Side-chain requirements of a minibinder against FlgB

The site on FlgB, a flagellar basal body rod protein from Eubacteriales, poses a problem of mixed chemistry. Its helices present leucine, valine and alanine beside glutamate, lysine and arginine, so a binder has to cover nonpolar surface while leaving the nearby charges paired or exposed to water.

Target sequence: METYGLIKMGLDATELRSRVIANNIANINTPNYKRKYVTFEETLKDSINKKPKIEVKTDENSKMRVDGNNVDLENEKVNQAATTLEYNALITLTNIKLGMARSVITGR

Starting minibinder, 63 residues with two helices: MSEEEKQDIEDSQLVLDFLLRTQRYRQDYNRIAKQGGEPSREAYVKFLRDLIEDYKRVLKQVQ

The predicted pose of the binder on its target:
């Protein structure tokens, strides 16, 4: 898989994950709401048999409050921070690779 | 195989390894949260620290 393609999928996945987490937080007081999460990186291990893919899934297994809502605000905030770090790392890797490509072109 | 193709393979492996390690750290943190506990402060710090250390490692490898 080419590097820019892999980075783009990572950026798409982390951007979507950030939105999904924001939606979970927005629904902290919605009765019976079940948090959603994004899968992507775990599909990269078995890419020989399956193409990598970005999916939104519903978490049915986390501890529920009395109103049936399973959102934990602190956990969502931690995952938001981690998603931002991952996104920024991917942006930095993109800029470094673009800098290397520019150097090869101009440094001839 | 051209030098550009060799470099792209190395770069893609670096990105792939970063993504897989990030997912492992996320899975470890979320496993603690799903086991019905409030995640400890140590779990929060470990998750964020592991991500930061992998970011530093990746930067060293491309520079």
């Amino acid at each position: 898989m080419e590097t820019y393609g892999l980075i783009k999928m990572g950026l798409d996945a982390t951007e979507l994950r950030s939105r999904v987490i924001a939606n979970n937080i927005a629904n902290i007081n919605t009765p019976n709401y079940k948090r959603k999460y994004v899968t992507f990186e775990e599909t990269l291990k078995d890419s020989i048999n399956k193409k990598p893919k970005i999916e939104v899934k519903t978490d049915e297994n986390s501890k529920m409050r009395v109103d049936g809502n399973n959102v934990d605000l602190e956990n969502e905030k931690v995952n938001q921070a981690a998603t931002t770090l991952e996104y920024n790392a991917l942006i930095t890797l993109t800029n470094i690779k673009l800098g290397m490509a520019r150097s090869v072109i101009t440094g001839r | 195989m051209s030098e550009e193709e060799k470099q792209d393979i190395e770069d893609s492996q670096l990105v792939l390894d970063f993504l897989l390690r990030t997912q492992r750290y996320r899975q470890d943190y979320n496993r603690i949260a799903k086991q019905g506990g409030e995640p400890s402060r140590e779990a929060y710090v470990k998750f964020l620290r592991d991500l930061i250390e992998d970011y530093k490692r990746v930067l060293k490898q491309v520079q």

All structures and binding effects described here are computed predictions and, however plausible, have not been measured. Each trial mutates the template, meaning the best design so far, and is compared with it. Target residues are labelled FlgB, and all others belong to the binder.

Trial 1. Q27V, N30E and A33G give a variant that is predicted to bind more weakly. The hydrogen bond from N30 to FlgB N79 is lost, as are glancing contacts of Q27 with FlgB E42 and A33 with FlgB N75. The missing bond may be responsible, although glycine and valine also suit helices poorly. The starting design remains the template.

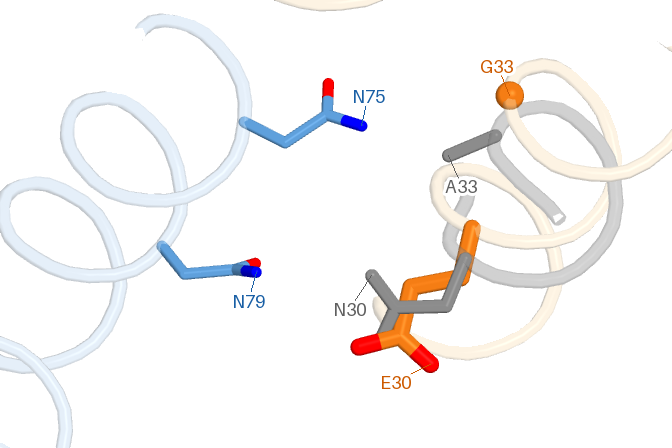
N30E and A33G near FlgB N75 and N79, with old side chains gray, new ones orange and target residues blue. Here and below, any dashes link polar atoms that lie close in one sampled model; only those that persist from model to model count as bonds in the text.

Trial 2. With V15I and F18I, predicted binding is weaker. I15 keeps the valine's contacts with FlgB L6 and I7. F18, however, lies against FlgB E86, A89 and L90, a surface that I18 only grazes, and the N30 hydrogen bond also disappears. Loss of the broad aromatic ring is the likelier cause, though the pair does not isolate it.

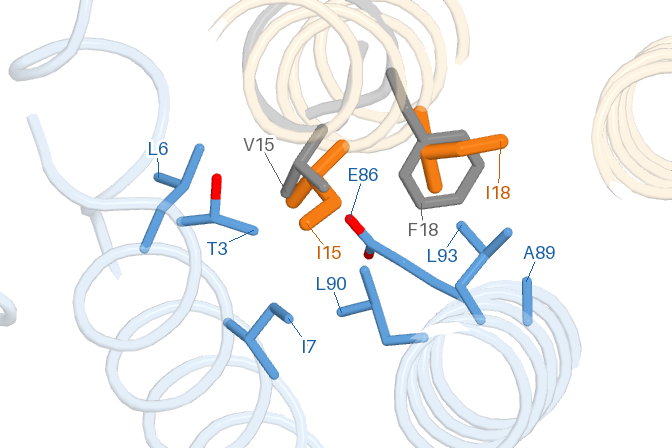
V15I and F18I with FlgB T3, L6, I7, E86, A89, L90 and L93.

Trial 3. I9E leaves predicted binding about the same. Neither residue makes lasting contact with FlgB, which probably explains why a charge can replace a hydrophobic side chain here. The mutation is not kept.

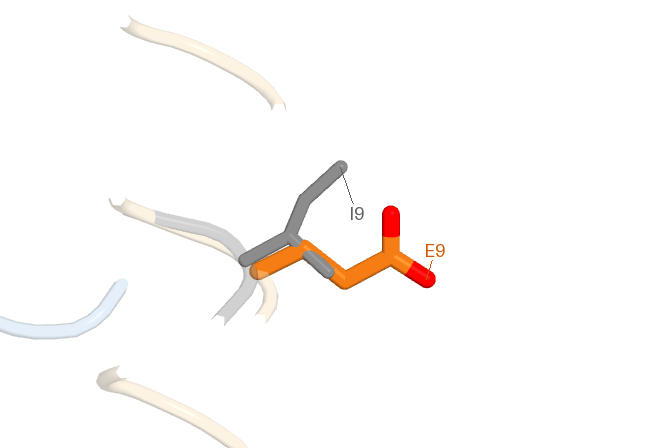
I9E, with no FlgB residue near enough to be drawn.

Trial 4. The variant carrying F18N and L59V is predicted to bind far more weakly. It cannot be placed reliably on FlgB, so its contacts are unknown. Small, polar asparagine is presumably a poor substitute for the ring over FlgB A89 and L90, while valine shortens a residue that only just reaches FlgB T92 and I96.

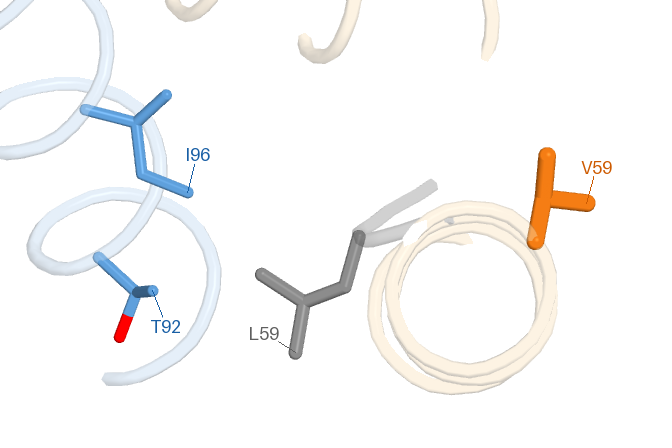
L59V near FlgB T92 and I96, with the variant laid onto the template's pose.

Trial 5. Combining L16I, F18Q and I52Y makes predicted binding much weaker, and no dependable arrangement of the complex emerges. All three original residues supply packing: L16 on FlgB L44, F18 around FlgB A89, and I52 on FlgB L85. A polar residue at 18 is again a suspect, but the bulk of Y52 could also contribute.

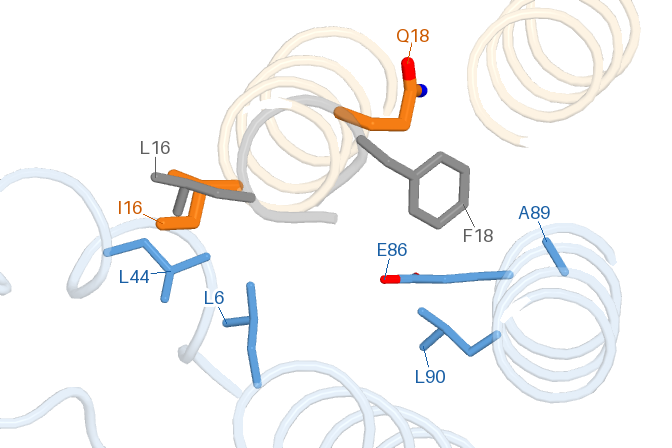
L16I and F18Q with FlgB L6, L44, E86, A89 and L90.

Trial 6. After D8N and A33G, the design is predicted to bind more weakly. D8 hydrogen-bonds to both the side chain and backbone of FlgB T3 and forms a salt bridge with FlgB K97. Neutral N8 retains only the bond made by its own backbone, although S12 gains bonds to FlgB T3. The cost may come from losing the carboxylate, from glycine loosening the first helix, or from both.

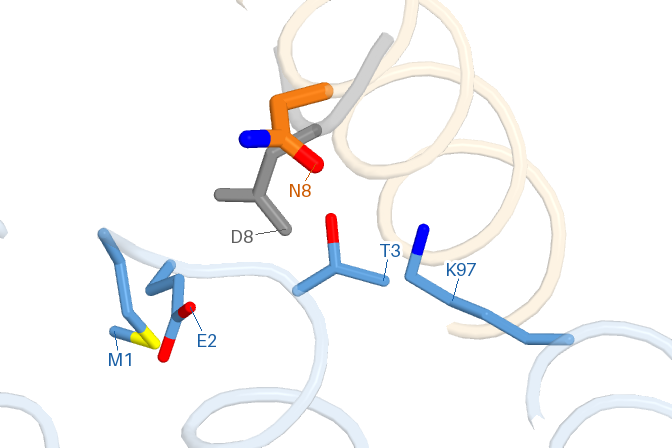
D8N beside FlgB M1, E2, T3 and K97.

Trial 7. Y29T alone weakens predicted binding. The tyrosine rests on FlgB V78 and hydrogen-bonds to FlgB N75, whereas threonine holds neither contact. Both carry a hydroxyl, so the reach and surface of the ring appear to be what matters.

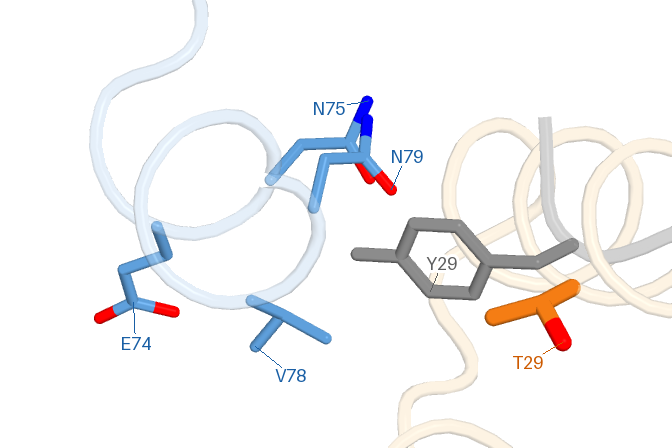
Y29T facing FlgB E74, N75, V78 and N79.

Trial 8. D11N with Q23E is predicted to bind about as tightly as the template. N11 still touches FlgB T3 but gives up the salt bridge to FlgB K97. E23 leaves FlgB E41 and E42 to pack on FlgB F40 and pair with FlgB R17, while R26 loses its bridge to FlgB E41. These gains and losses may cancel, and the starting design stays in place.

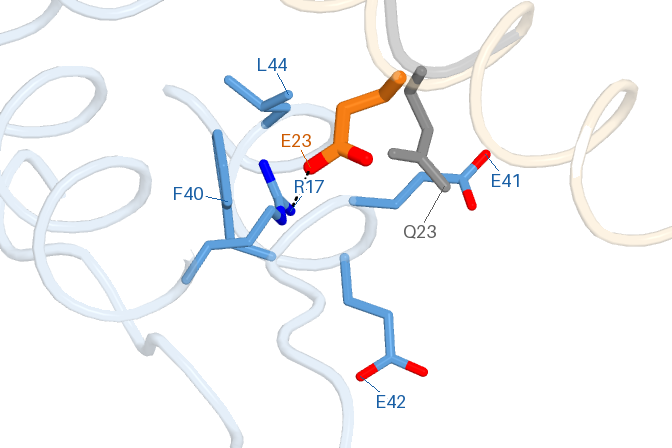
Q23E among FlgB R17, F40, E41, E42 and L44.

Trial 9. F47D and L59I yield a design that is predicted to bind far more tightly, and it becomes the template. I59 packs against FlgB I96, which L59 only skims, while D47 abandons the phenylalanine's contacts with FlgB V78 and A82. Better seating of the second helix's far end is a possible reason. These contacts do not readily explain so large a gain, however, and neither mutation is tested alone.

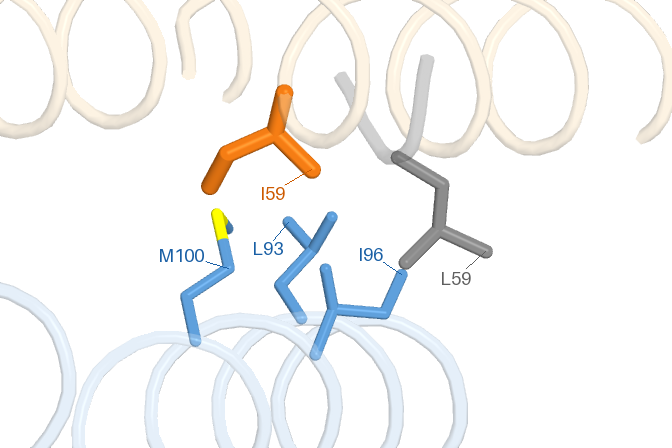
L59I near FlgB L93, I96 and M100, with the old binder laid onto the new pose.

Trial 10. With D47F, Y55S and K60S, the binder is predicted to bind more tightly, and all three are carried forward. The restored F47 covers FlgB V78 and A82, L48 gains FlgB A81, and L51 gains FlgB A82 and L85. Y55 makes only marginal contact in the outgoing template, as does S55 afterwards, and S60 drops the lysine's contact with FlgB I96. Renewed hydrophobic packing along the second helix plausibly outweighs the losses, though the credit cannot be divided.

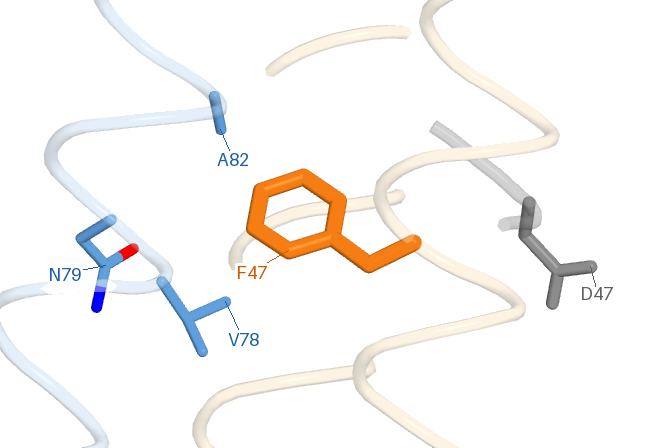
D47F near FlgB V78, N79 and A82, with the old binder laid onto the new pose.

Trial 11. Y44A tightens predicted binding and joins the template. Alanine still packs on FlgB V78, so the large ring is unnecessary for that contact, and F18 gains packing on FlgB E86. A methyl group may let the binder settle more comfortably against the target helix.

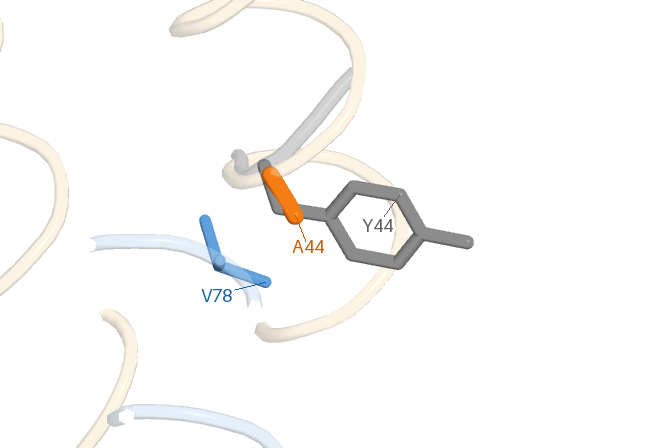
Y44A beside FlgB V78.

Trial 12. I52V makes no appreciable difference to predicted binding and is not adopted. Valine reaches FlgB L85 as isoleucine does, which suggests that the extra carbon is dispensable. The contact between F18 and FlgB E86 lapses without evident cost.

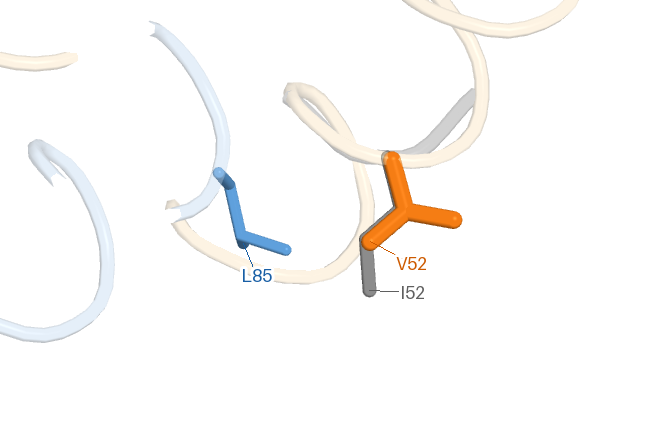
I52V beside FlgB L85.

Trial 13. The L16I variant is predicted to bind about as tightly as the template, which is retained. The branched isomer packs on FlgB L6 in place of FlgB L44. Exchanging one leucine partner for another appears to be an even trade.

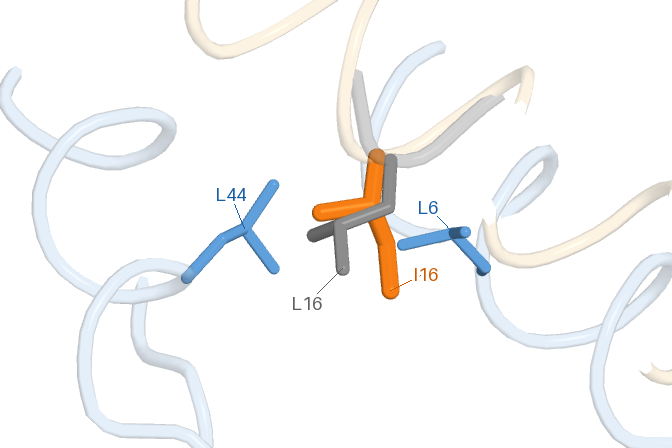
L16I with FlgB L6 and L44.

Trial 14. D8E and S12L leave predicted binding essentially unchanged, and neither is kept. E8 preserves the aspartate's hydrogen bonds to FlgB T3. L12 keeps its backbone bond to that threonine and moves its packing to FlgB L6. The contrast with trial 6 is consistent with a preference for a carboxylate at 8, although each trial includes a second mutation.

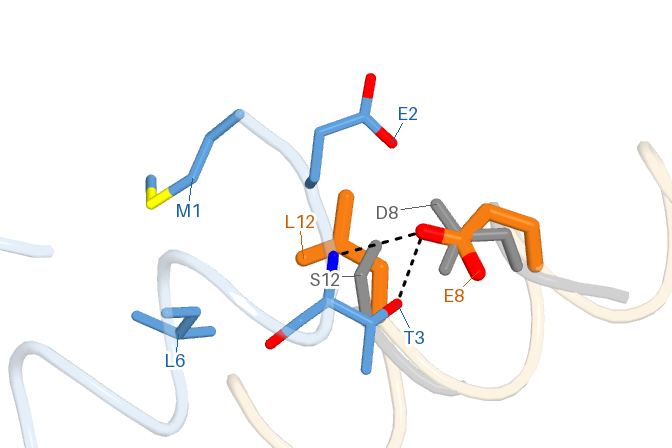
D8E and S12L near FlgB M1, E2, T3 and L6.

Trial 15. For L48F, predicted binding is about level with the template, so leucine stays. F48 retains the contacts with FlgB A81 and A82 and extends to FlgB V78, but F47 loses its own hold on that valine. The larger ring seems to redistribute packing without adding to it.

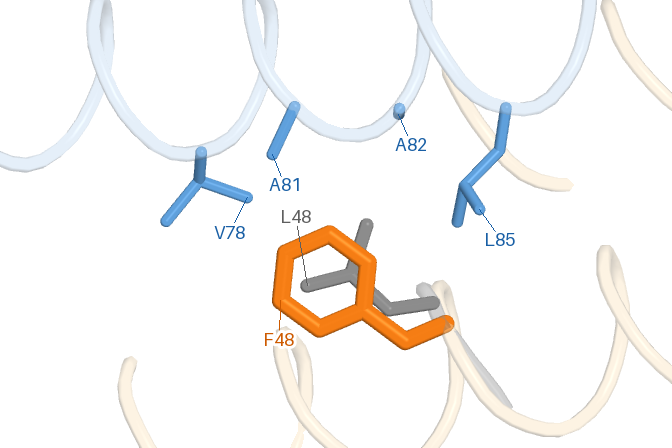
L48F with FlgB V78, A81, A82 and L85.

Trial 16. L20A and Q27E together have little effect on predicted binding and are not carried forward. Alanine gives up the leucine's packing on FlgB K45, and position 27 has no persistent partner before or after. Contact with a flexible lysine may be worth little, or new packing of L16 on FlgB L6 may compensate.

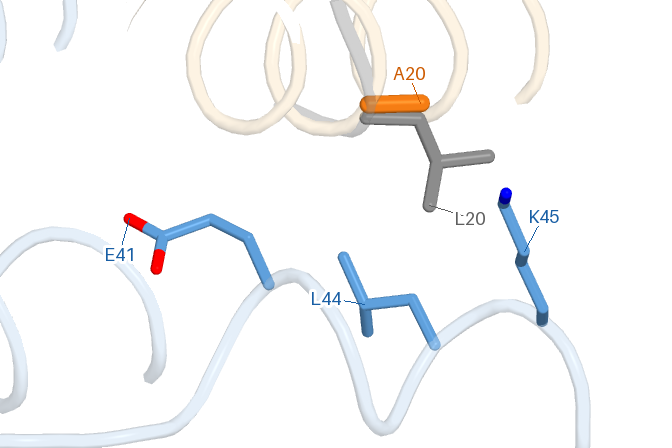
L20A near FlgB E41, L44 and K45.

Trial 17. With F18V and Y29N, the design is predicted to bind far more weakly. V18 only brushes FlgB E86 and A89, where the phenylalanine packs. N29 hydrogen-bonds to FlgB N79 but loses the tyrosine's contacts with FlgB N75 and V78. A44 and F47 also leave FlgB V78, while Y25 gains contact with it. Removing both rings probably unsettles the wider interface, in keeping with trials 2 and 7.

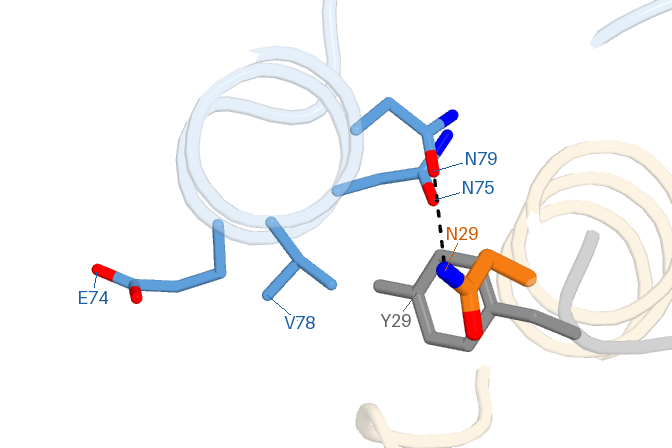
Y29N facing FlgB E74, N75, V78 and N79.

Trial 18. F18K and L48I weaken predicted binding greatly, leaving no trustworthy model of the complex. Lysine would bring a charge onto the nonpolar surface at FlgB A89, and nearby FlgB E86 apparently does not rescue it. Isoleucine may also fit less well than leucine over FlgB A81 and A82.

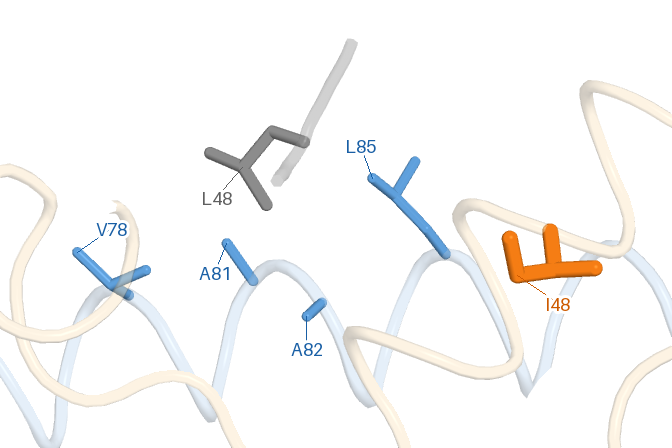
L48I near FlgB V78, A81, A82 and L85, with the variant laid onto the template's pose.

Trial 19. The combination of R26Y, V58K and I59V is predicted to bind much more weakly. Its placement is uncertain, so only the template's contacts offer an explanation. Tyrosine cannot reproduce the salt bridges from R26 to FlgB E41 and E86, K58 adds a charge near FlgB L93, and valine trims the side chain with which I59 now covers FlgB A89, T92 and L93. Any of these could contribute.

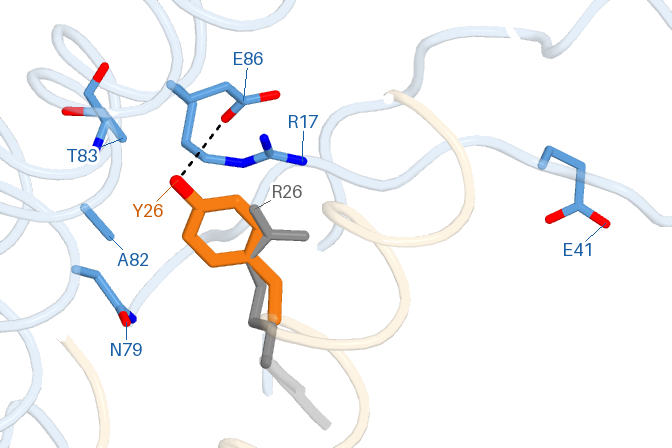
R26Y among FlgB R17, E41, N79, A82, T83 and E86.

The best design overall is the template from trial 11. It differs from the start by Y44A, Y55S, L59I and K60S, has a confidently modelled interface, and is predicted to bind far more tightly.

Final sequence: MSEEEKQDIEDSQLVLDFLLRTQRYRQDYNRIAKQGGEPSREAAVKFLRDLIEDSKRVISQVQ

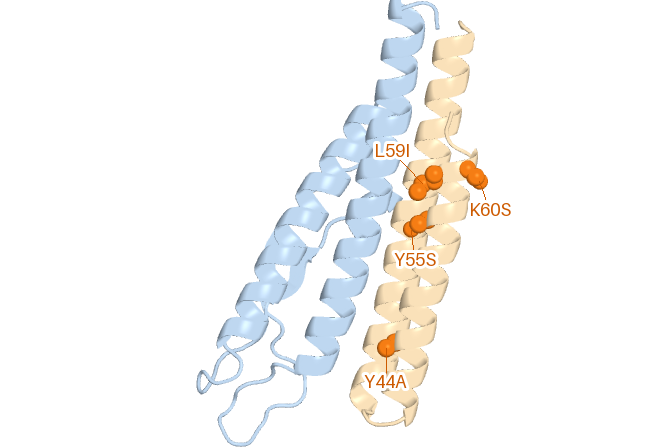
The final complex, with FlgB pale blue, the binder pale orange and side chains that differ from the start shown as orange spheres.

On the binder's first helix, the predictions favor two aromatic residues: F18 over FlgB E86 and A89, and Y29 against FlgB N75 and V78. Every replacement of F18 fares worse, though always alongside other mutations. V15 and L19 add nonpolar packing around FlgB L6. The favored polar contacts, also inferred from combined mutations, are a carboxylate at 8 for FlgB T3, arginine at 26 for FlgB E41 and E86, and asparagine at 30 for FlgB N79.

On the second helix, the predictions favor a hydrophobic face that follows FlgB from V78 to L93. It consists of a small residue at 44, then F47, L48, L51, isoleucine or valine at 52, and isoleucine at 59. Extra bulk at 48 brings no predicted gain, and positions 9, 12, 16 and 20 accept some variation. The changes to avoid are smaller or polar residues at 18, short side chains at 29 and tyrosine at 44, and more tentatively glycine at 33 and loss of the charge at 8 or 26.